The starting design was a helical minibinder of 83 residues, modelled against an S1 motif domain-containing protein from an Acidobacteriota bacterium. Every structure and every verdict on binding described here came from calculation, not from experiment.

Target sequence: MEWKKVKFMQDRVGEDFDGLIVSVTKFGLFVELTDLFVEGLVPLGTLTDDRYTYHENTRQIIGQRSRKTYSLGQRVRVIVDRIDPVEKKIQFALLEEEERSTLRAKKKK

Starting binder sequence: NNPAAAPFERRLEEIVREMEREKRRLGSEFAEEMLGFLAEISRDDLEELRERGASEEEFEELIREVEQDARDLVEFLRRWLNS

The two are predicted to dock like this:
Amino acid sequence: MEWKKVKFMQDRVGEDFDGLIVSVTKFGLFVELTDLFVEGLVPLGTLTDDRYTYHENTRQIIGQRSRKTYSLGQRVRVIVDRIDPVEKKIQFALLEEEERSTLRAKKKK
Amino acid sequence: NNPAAAPFERRLEEIVREMEREKRRLGSEFAEEMLGFLAEISRDDLEELRERGASEEEFEELIREVEQDARDLVEFLRRWLNS
């Protein structure tokens, strides 16, 4: 199952999906795709719009400048950024709202 | 320029060298990127302290935080990549 999920996602690098934050950690967000039940990591370093820090008491990632907050159970849109087929791990990147809208419009064409 | 920074700059570079060794042991592009990011932000933080003339206590606190973060990230990567 996991190998088949990784193989399936290799053909979809660069595609975007709806996901749910299932874990918030000091080093990033674990996100599970809602339709495919595939889990991947969004590392903090991929959140380039701000400097994000982990707040242990609330279990949130919060941007220092924007105060944008990521929490357990939050819905997000992600792009499949990178896959390690040997370790069977997937890296996602978050899509901003405006990027989501643009990508969806281009896909309809 | 802050002459108090030099010993802490050397300690930071030692931490970065240890992280470079861990990158090679882990052999993953994810490890390379995430440990590289930690090194980058740690150097930026130390440079900020140097520019504003921070005290030795502030430098010591930063270095201790970086040491702990490096250990935590290596452990995180080991668990994640081996799960």

The binder laid its second and third helices across the target's strands and loops. From the second helix, Phe30, Met34 and Phe37 covered a strip running from target Lys89 and Gln91 past Leu41 and Pro43 to Gly45. From the third, Leu73, Phe76 and Trp80 met a hydrophobic patch formed by the target's Phe27, Phe30 and Leu41. Around them, the binder's Glu29 and Glu33 made salt bridges with target Arg82, its Asp45 with target Arg51, and its Asp69 and Asp72 with target Lys26.

The first mutant was Glu29→Phe, which replaced a second-helix partner of target Arg82. It was predicted to bind better and became the working design. The ring lay against target Arg82, Ile83, Asp84 and Gln91. Nearby, binder Ser28 gained a hydrogen bond to target Asp84, and binder Phe30 shifted toward target Leu41 and Ile90. Covering this stretch of strand was probably worth more than a salt bridge competing with water.

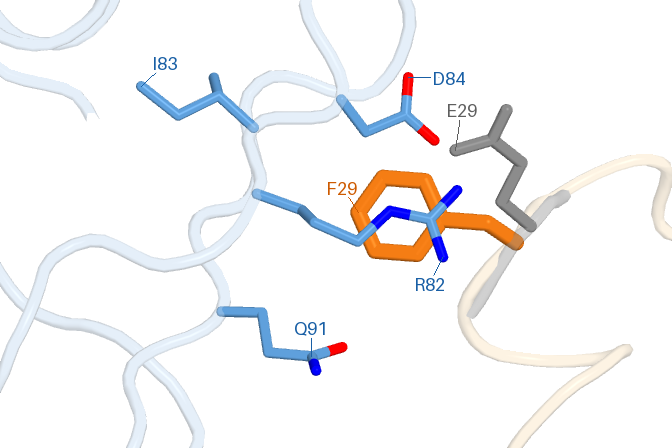
Glu29→Phe, with the old side chain in gray, the new one in orange, and target Arg82, Ile83, Asp84 and Gln91 in blue. In every panel, a dashed line is a polar contact in that particular model; the discussion ignores those that don't recur across predictions.

Glu33→Trp + Phe76→Ile changed the remaining acidic partner of target Arg82 and a third-helix ring resting on target Phe27, Phe30 and Leu41. The pair scored far below the working design. Trp33 touched target Pro43 and Thr46 instead of Arg82, while Ile76 reached target Thr25 but lost Leu41. Either the bulky indole or the shorter, branched isoleucine could have spoiled the fit.

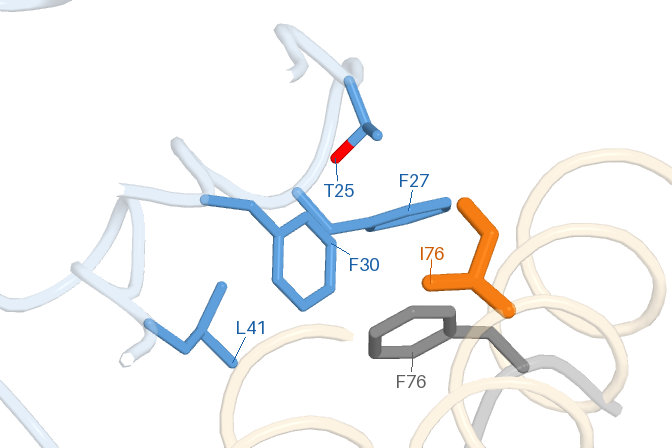
Phe76→Ile beside target Thr25, Phe27, Phe30 and Leu41.

Phe29→Asp + Phe37→Val removed the newly added ring along with the one lying on target Leu44 and Gly45. The predicted effect was strongly negative. Asp29 only grazed target Arg82 and Asp84, and Val37 scarcely reached Gly45. Both sites gave up nonpolar coverage, and an acid near target Asp84 may have added repulsion.

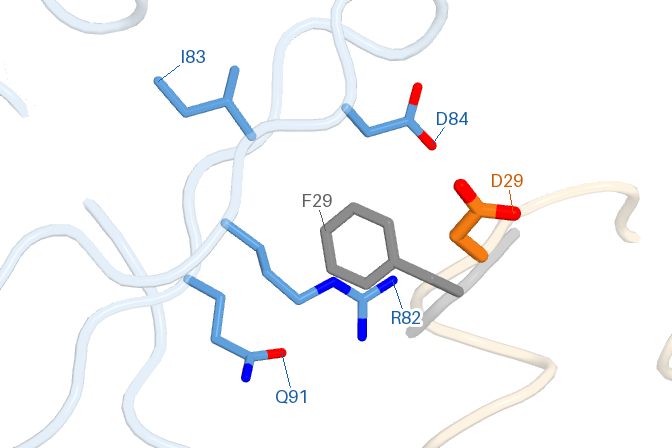
Phe29→Asp with target Arg82, Ile83, Asp84 and Gln91.

In Met34→Leu + Trp80→Phe, the methionine had touched target Phe27, Leu41 and Pro43, and the tryptophan target Phe30, Leu41 and Lys89. The computed effect was neutral, and the pair was not kept. Leu34 lost Phe27, but Phe80 preserved the tryptophan's contacts, including a backbone hydrogen bond to Lys89. A smaller ring appeared sufficient there.

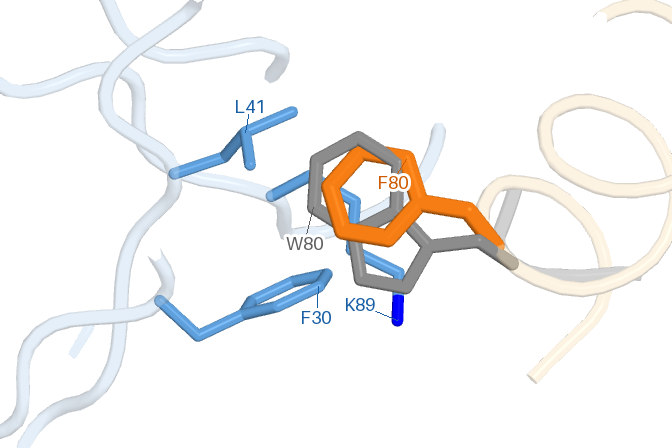
Trp80→Phe against target Phe30, Leu41 and Lys89.

Ser83→Leu altered the binder's terminal residue, whose backbone and side chain both hydrogen-bonded to target Lys89. The calculation disfavored it. Leu83 lost those bonds and merely brushed target Glu87, suggesting that a hydrophobic side chain had little to offer this charged edge.

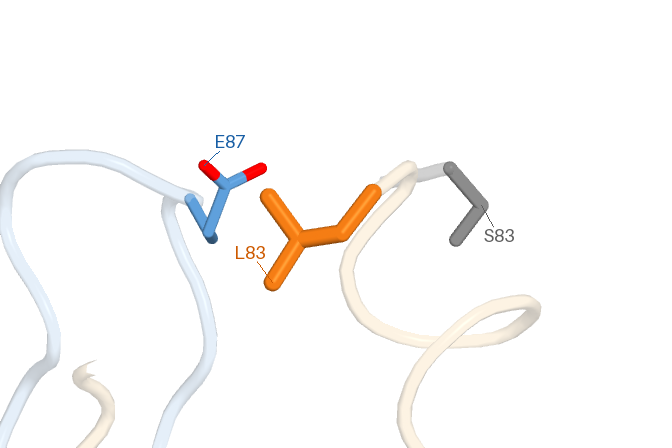
Ser83→Leu near target Glu87, with the old binder laid onto the new pose.

Leu81→Tyr + Ser83→Gln changed the same serine together with a leucine that leaned on target Glu87. This mutant was predicted to bind much worse. Tyr81 touched target Glu87 and Lys89, but Gln83 found no lasting partner, and binder Ser28 lost its bond to target Asp84. The missing polar links may have contributed, as may the larger residue at position 81.

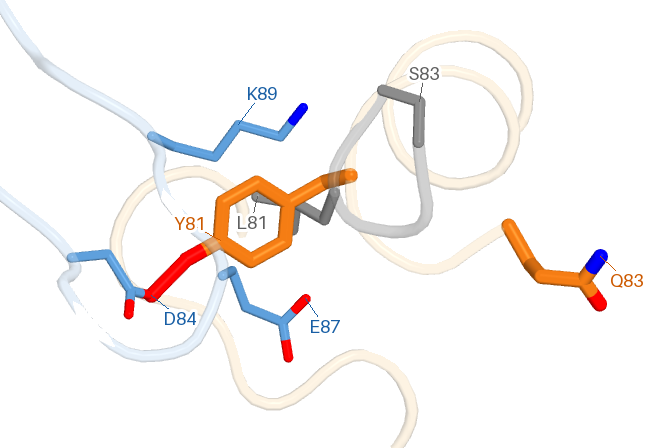
Leu81→Tyr + Ser83→Gln with target Asp84, Glu87 and Lys89.

Phe76→Ser put a small polar residue in place of the ring on target Phe27, Phe30 and Leu41. It was computed to be highly unfavorable. Ser76 retained only a faint contact with Phe27. Since no other contacts changed, the likely cause was the uncovering of the target's hydrophobic patch.

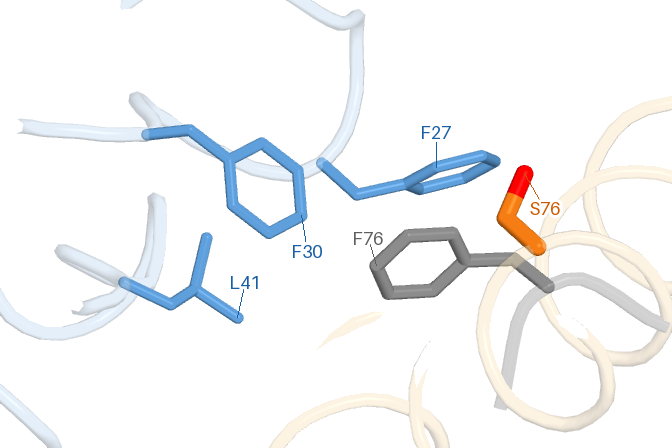
Phe76→Ser facing target Phe27, Phe30 and Leu41.

Leu73→Tyr + Leu81→Trp enlarged the third-helix residues that touched target Phe27 and Glu87, respectively. The result fell far below the working design. Tyr73 kept Phe27 and hydrogen-bonded to the backbone of target Lys26, while Trp81 moved from Glu87 to Lys89. Binder Ser28, Phe29 and Phe30 all lost contacts, so the added bulk may have disturbed the seating of the neighboring helix.

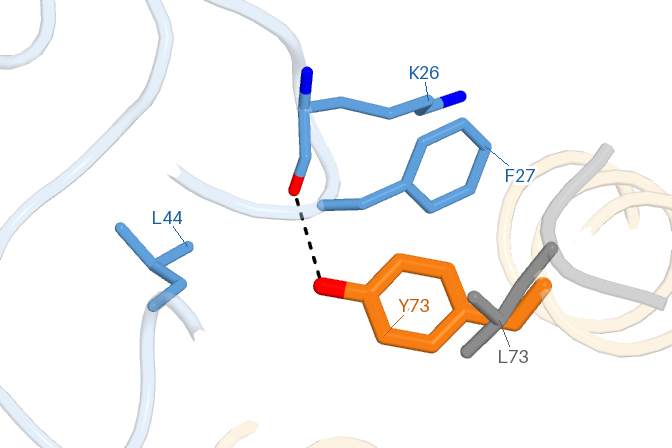
Leu73→Tyr beside target Lys26, Phe27 and Leu44.

Ile41→Arg + Trp80→Phe changed a second-helix residue that hardly reached target Arg51, and again trimmed the ring on target Phe30, Leu41 and Lys89. The predicted effect was positive, and both replacements entered the working design. Arg41 lay along target Arg51 and hydrogen-bonded to the backbone of Tyr52. Phe80 held the old contacts, and binder Phe76 regained a contact with target Thr25. Arginines can stack despite their like charges, so the new packing and bond plausibly explain the gain, although neither replacement was tested alone.

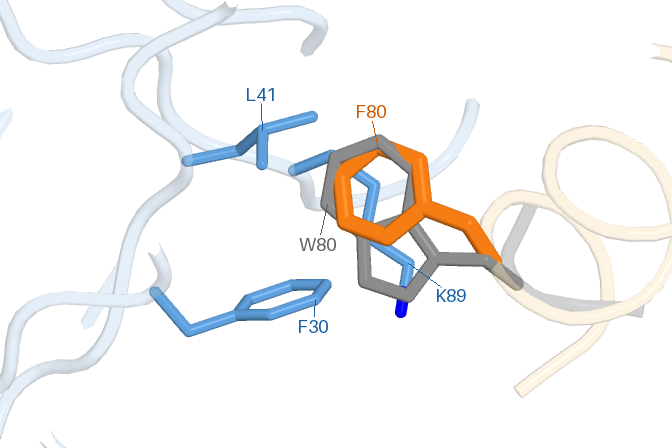
Trp80→Phe among target Phe30, Leu41 and Lys89.

Phe30→Asp + Leu81→His replaced the binder ring seated among target Leu41, Lys89, Ile90 and Gln91, and the leucine on target Glu87. It was heavily disfavored by the calculation. His81 hydrogen-bonded to Glu87, but Asp30 gave up the ring's packing and sat near the like charge of target Asp84. Binder Ser83 also let go of target Lys89. These losses probably outweighed the new bond.

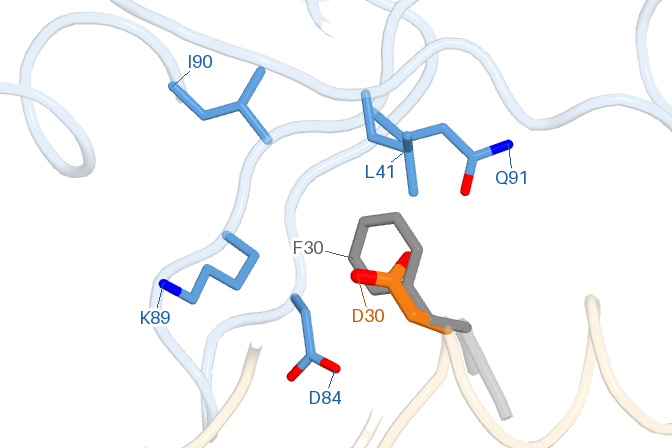
Binder Phe30→Asp with target Leu41, Asp84, Lys89, Ile90 and Gln91.

Leu73→Tyr + Ser83→Glu revisited the leucine on target Phe27 and the serine bonded to target Lys89. It scored about level with the working design, which was retained. Tyr73 again bonded to the backbone of target Lys26, while Glu83 only skimmed Lys89. The new bond, or attraction between glutamate and lysine, may have offset the serine's loss. The result also hinted that the tryptophan had been the costlier part of Leu73→Tyr + Leu81→Trp.

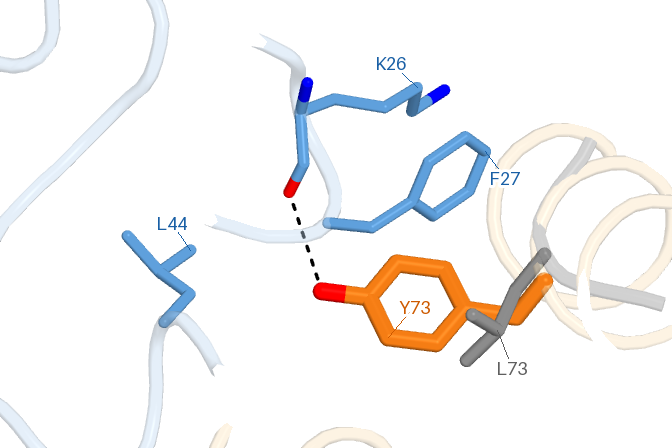
Leu73→Tyr shown with target Lys26, Phe27 and Leu44.

Arg41→Trp exchanged the binder arginine that contacted target Arg51 and the Tyr52 backbone. Predicted binding was essentially unchanged, and the arginine stayed. Trp41 spread over target Leu44, Gly45 and Arg51, while binder Phe37 traded target Leu44 for Thr46 and binder Glu33 lost its salt bridge. Broader packing seemed to compensate for the lost polar contacts.

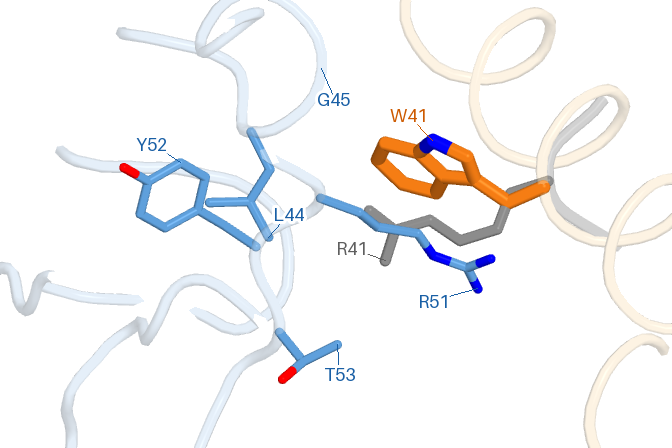
Binder Arg41→Trp with target Leu44, Gly45, Arg51, Tyr52 and Thr53.

Ser28→Tyr + Glu33→Phe placed rings where a loop serine had bonded to target Asp84 and a glutamate had paired with target Arg82. The computed effect was very unfavorable. Tyr28 lay against target Asp84, Glu87 and Lys89, Phe33 against target Pro43, Gly45 and Thr46, and binder Phe29 lost target Gln91. That last loss had also accompanied Trp33, so a ring at position 33 may unsettle the helix, though neither ring was tried by itself.

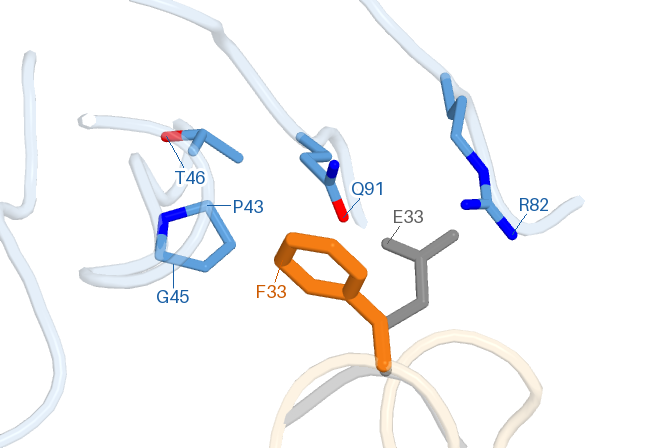
Glu33→Phe with target Pro43, Gly45, Thr46, Arg82 and Gln91.

Ser28→Thr added a methyl group to the serine bonded to target Asp84. The calculation showed no real preference, and serine was kept. Thr28 made only glancing contact with target Asp84 and Glu87, implying that the hydrogen bond contributed little on its own.

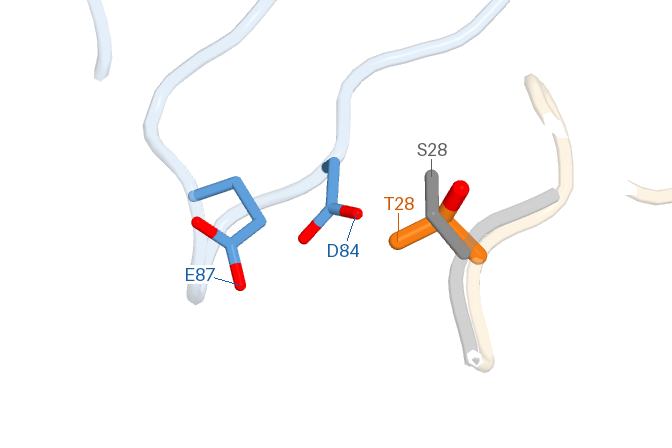
Ser28→Thr near target Asp84 and Glu87.

Phe30→Tyr + Met34→Asp added a hydroxyl to the binder ring beside target Leu41 and Lys89 through Gln91, and replaced the methionine on target Phe27, Leu41 and Pro43. The mutant was predicted to bind far worse. Tyr30 kept most of the packing and bonded to the backbone of target Ile90 and Gln91, whereas Asp34 barely reached Pro43. A short, charged residue facing nonpolar surface was the more likely problem, but the tyrosine's share could not be separated.

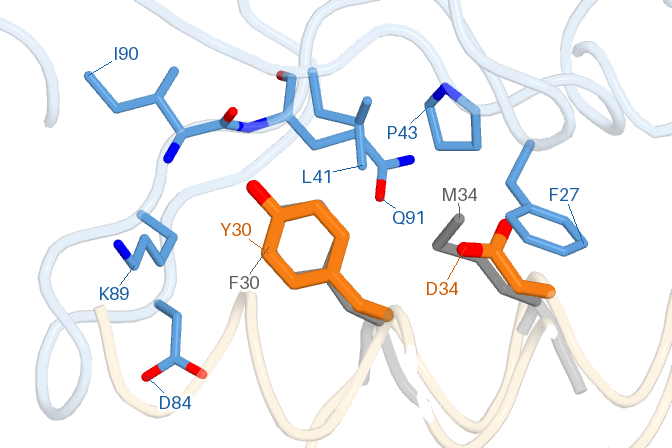
Binder Phe30→Tyr + Met34→Asp with target Phe27, Leu41, Pro43, Asp84, Lys89, Ile90 and Gln91.

Asp45→Thr removed the second-helix charge paired with target Arg51. Its predicted effect was negligible, and it was not carried forward. Thr45 hydrogen-bonded to Arg51 while binder Glu48 took over the salt bridge, which probably cushioned the change.

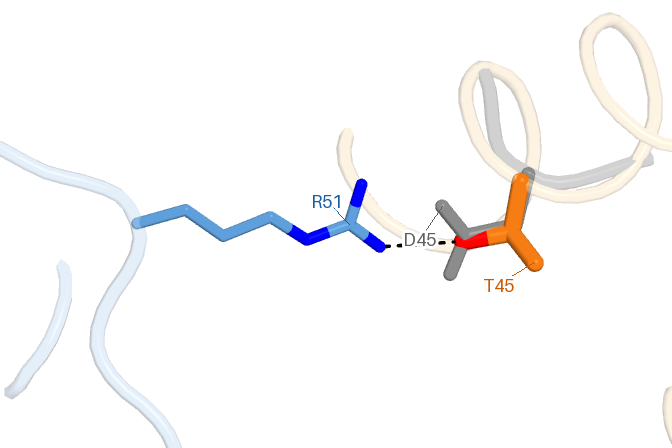
Asp45→Thr beside target Arg51.

Phe76→Leu returned to the ring that now covered target Thr25, Phe27, Phe30 and Leu41. It scored on a par with the working design, and phenylalanine remained. Leu76 held Thr25 and Phe30 of the target, and binder Asp69 picked up contact with target Phe27. Set against the serine result, this suggested that nonpolar bulk mattered more than aromaticity.

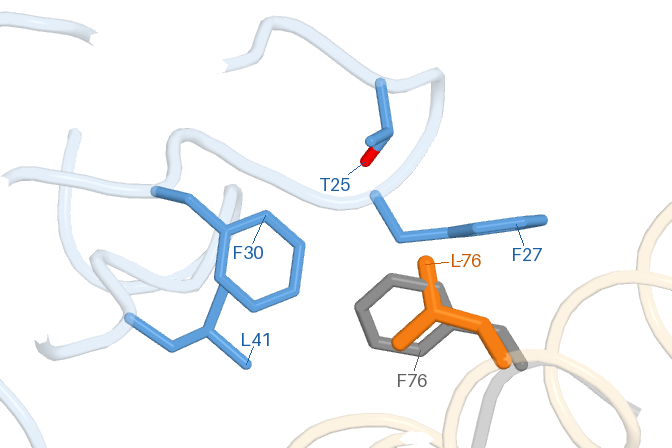
Phe76→Leu against target Thr25, Phe27, Phe30 and Leu41.

Glu33→Gln neutralized the partner of target Arg82 while preserving its size. Computed binding hardly moved, so the working design stood. Gln33 hydrogen-bonded to target Gln91 instead. The salt bridge thus seemed replaceable, and its loss alone was unlikely to explain the mutants with rings at this position.

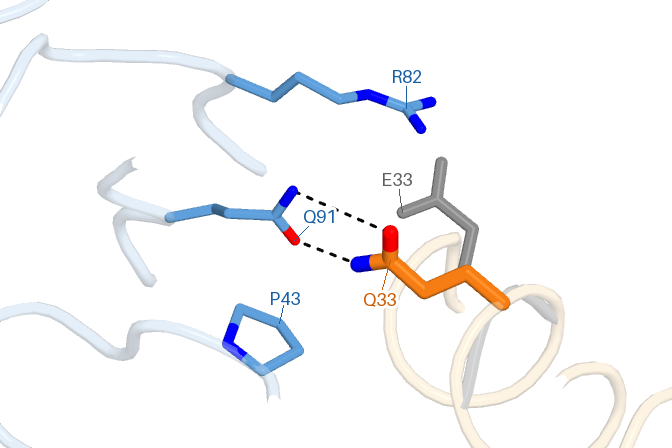
Glu33→Gln with target Pro43, Arg82 and Gln91.

The best design overall carried Glu29→Phe + Ile41→Arg + Trp80→Phe. It was predicted to bind better than the start, and its interface was modelled with confidence.

Final binder sequence: NNPAAAPFERRLEEIVREMEREKRRLGSFFAEEMLGFLAERSRDDLEELRERGASEEEFEELIREVEQDARDLVEFLRRFLNS

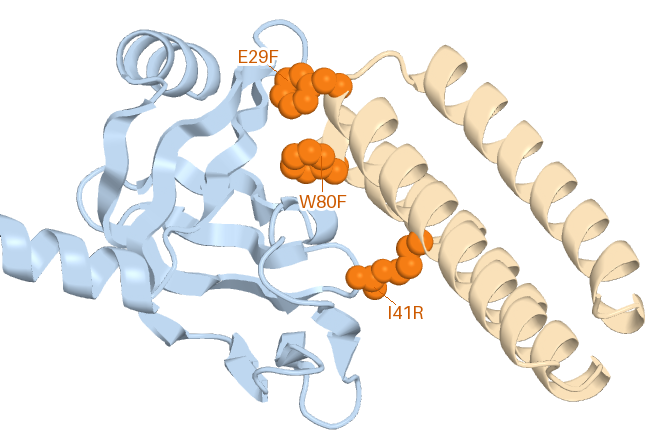
The whole final complex, with the target in pale blue, the binder in pale orange, and the side chains that differ from the start as orange spheres.

For this target, the predictions favor a broad nonpolar face with a polar rim. On the binder's second helix, that means a ring at position 29 over target Arg82 to Asp84, and substantial hydrophobic side chains at 30, 34 and 37 covering the strip from target Ile90 through Leu41 to Gly45. Binder position 41 suits a long side chain, arginine or tryptophan, that can lie against target Arg51. On the third helix, positions 73, 76 and 80 cover target Phe27, Phe30 and Leu41, with phenylalanine or leucine serving at 76 and phenylalanine sufficient at 80.

At the rim, the calculations accept either acidic or similarly sized neutral polar residues at binder positions 33 and 45, and support keeping serine or threonine at 28, leucine at 81 and serine at 83. The acids facing target Lys26 were never varied. The predictions argue most directly against a small polar residue at 76 and leucine at 83. On the weaker evidence of paired replacements, they also discourage aspartate at 29, 30 or 34, a smaller side chain at 37, and rings at 28, 33 or 81.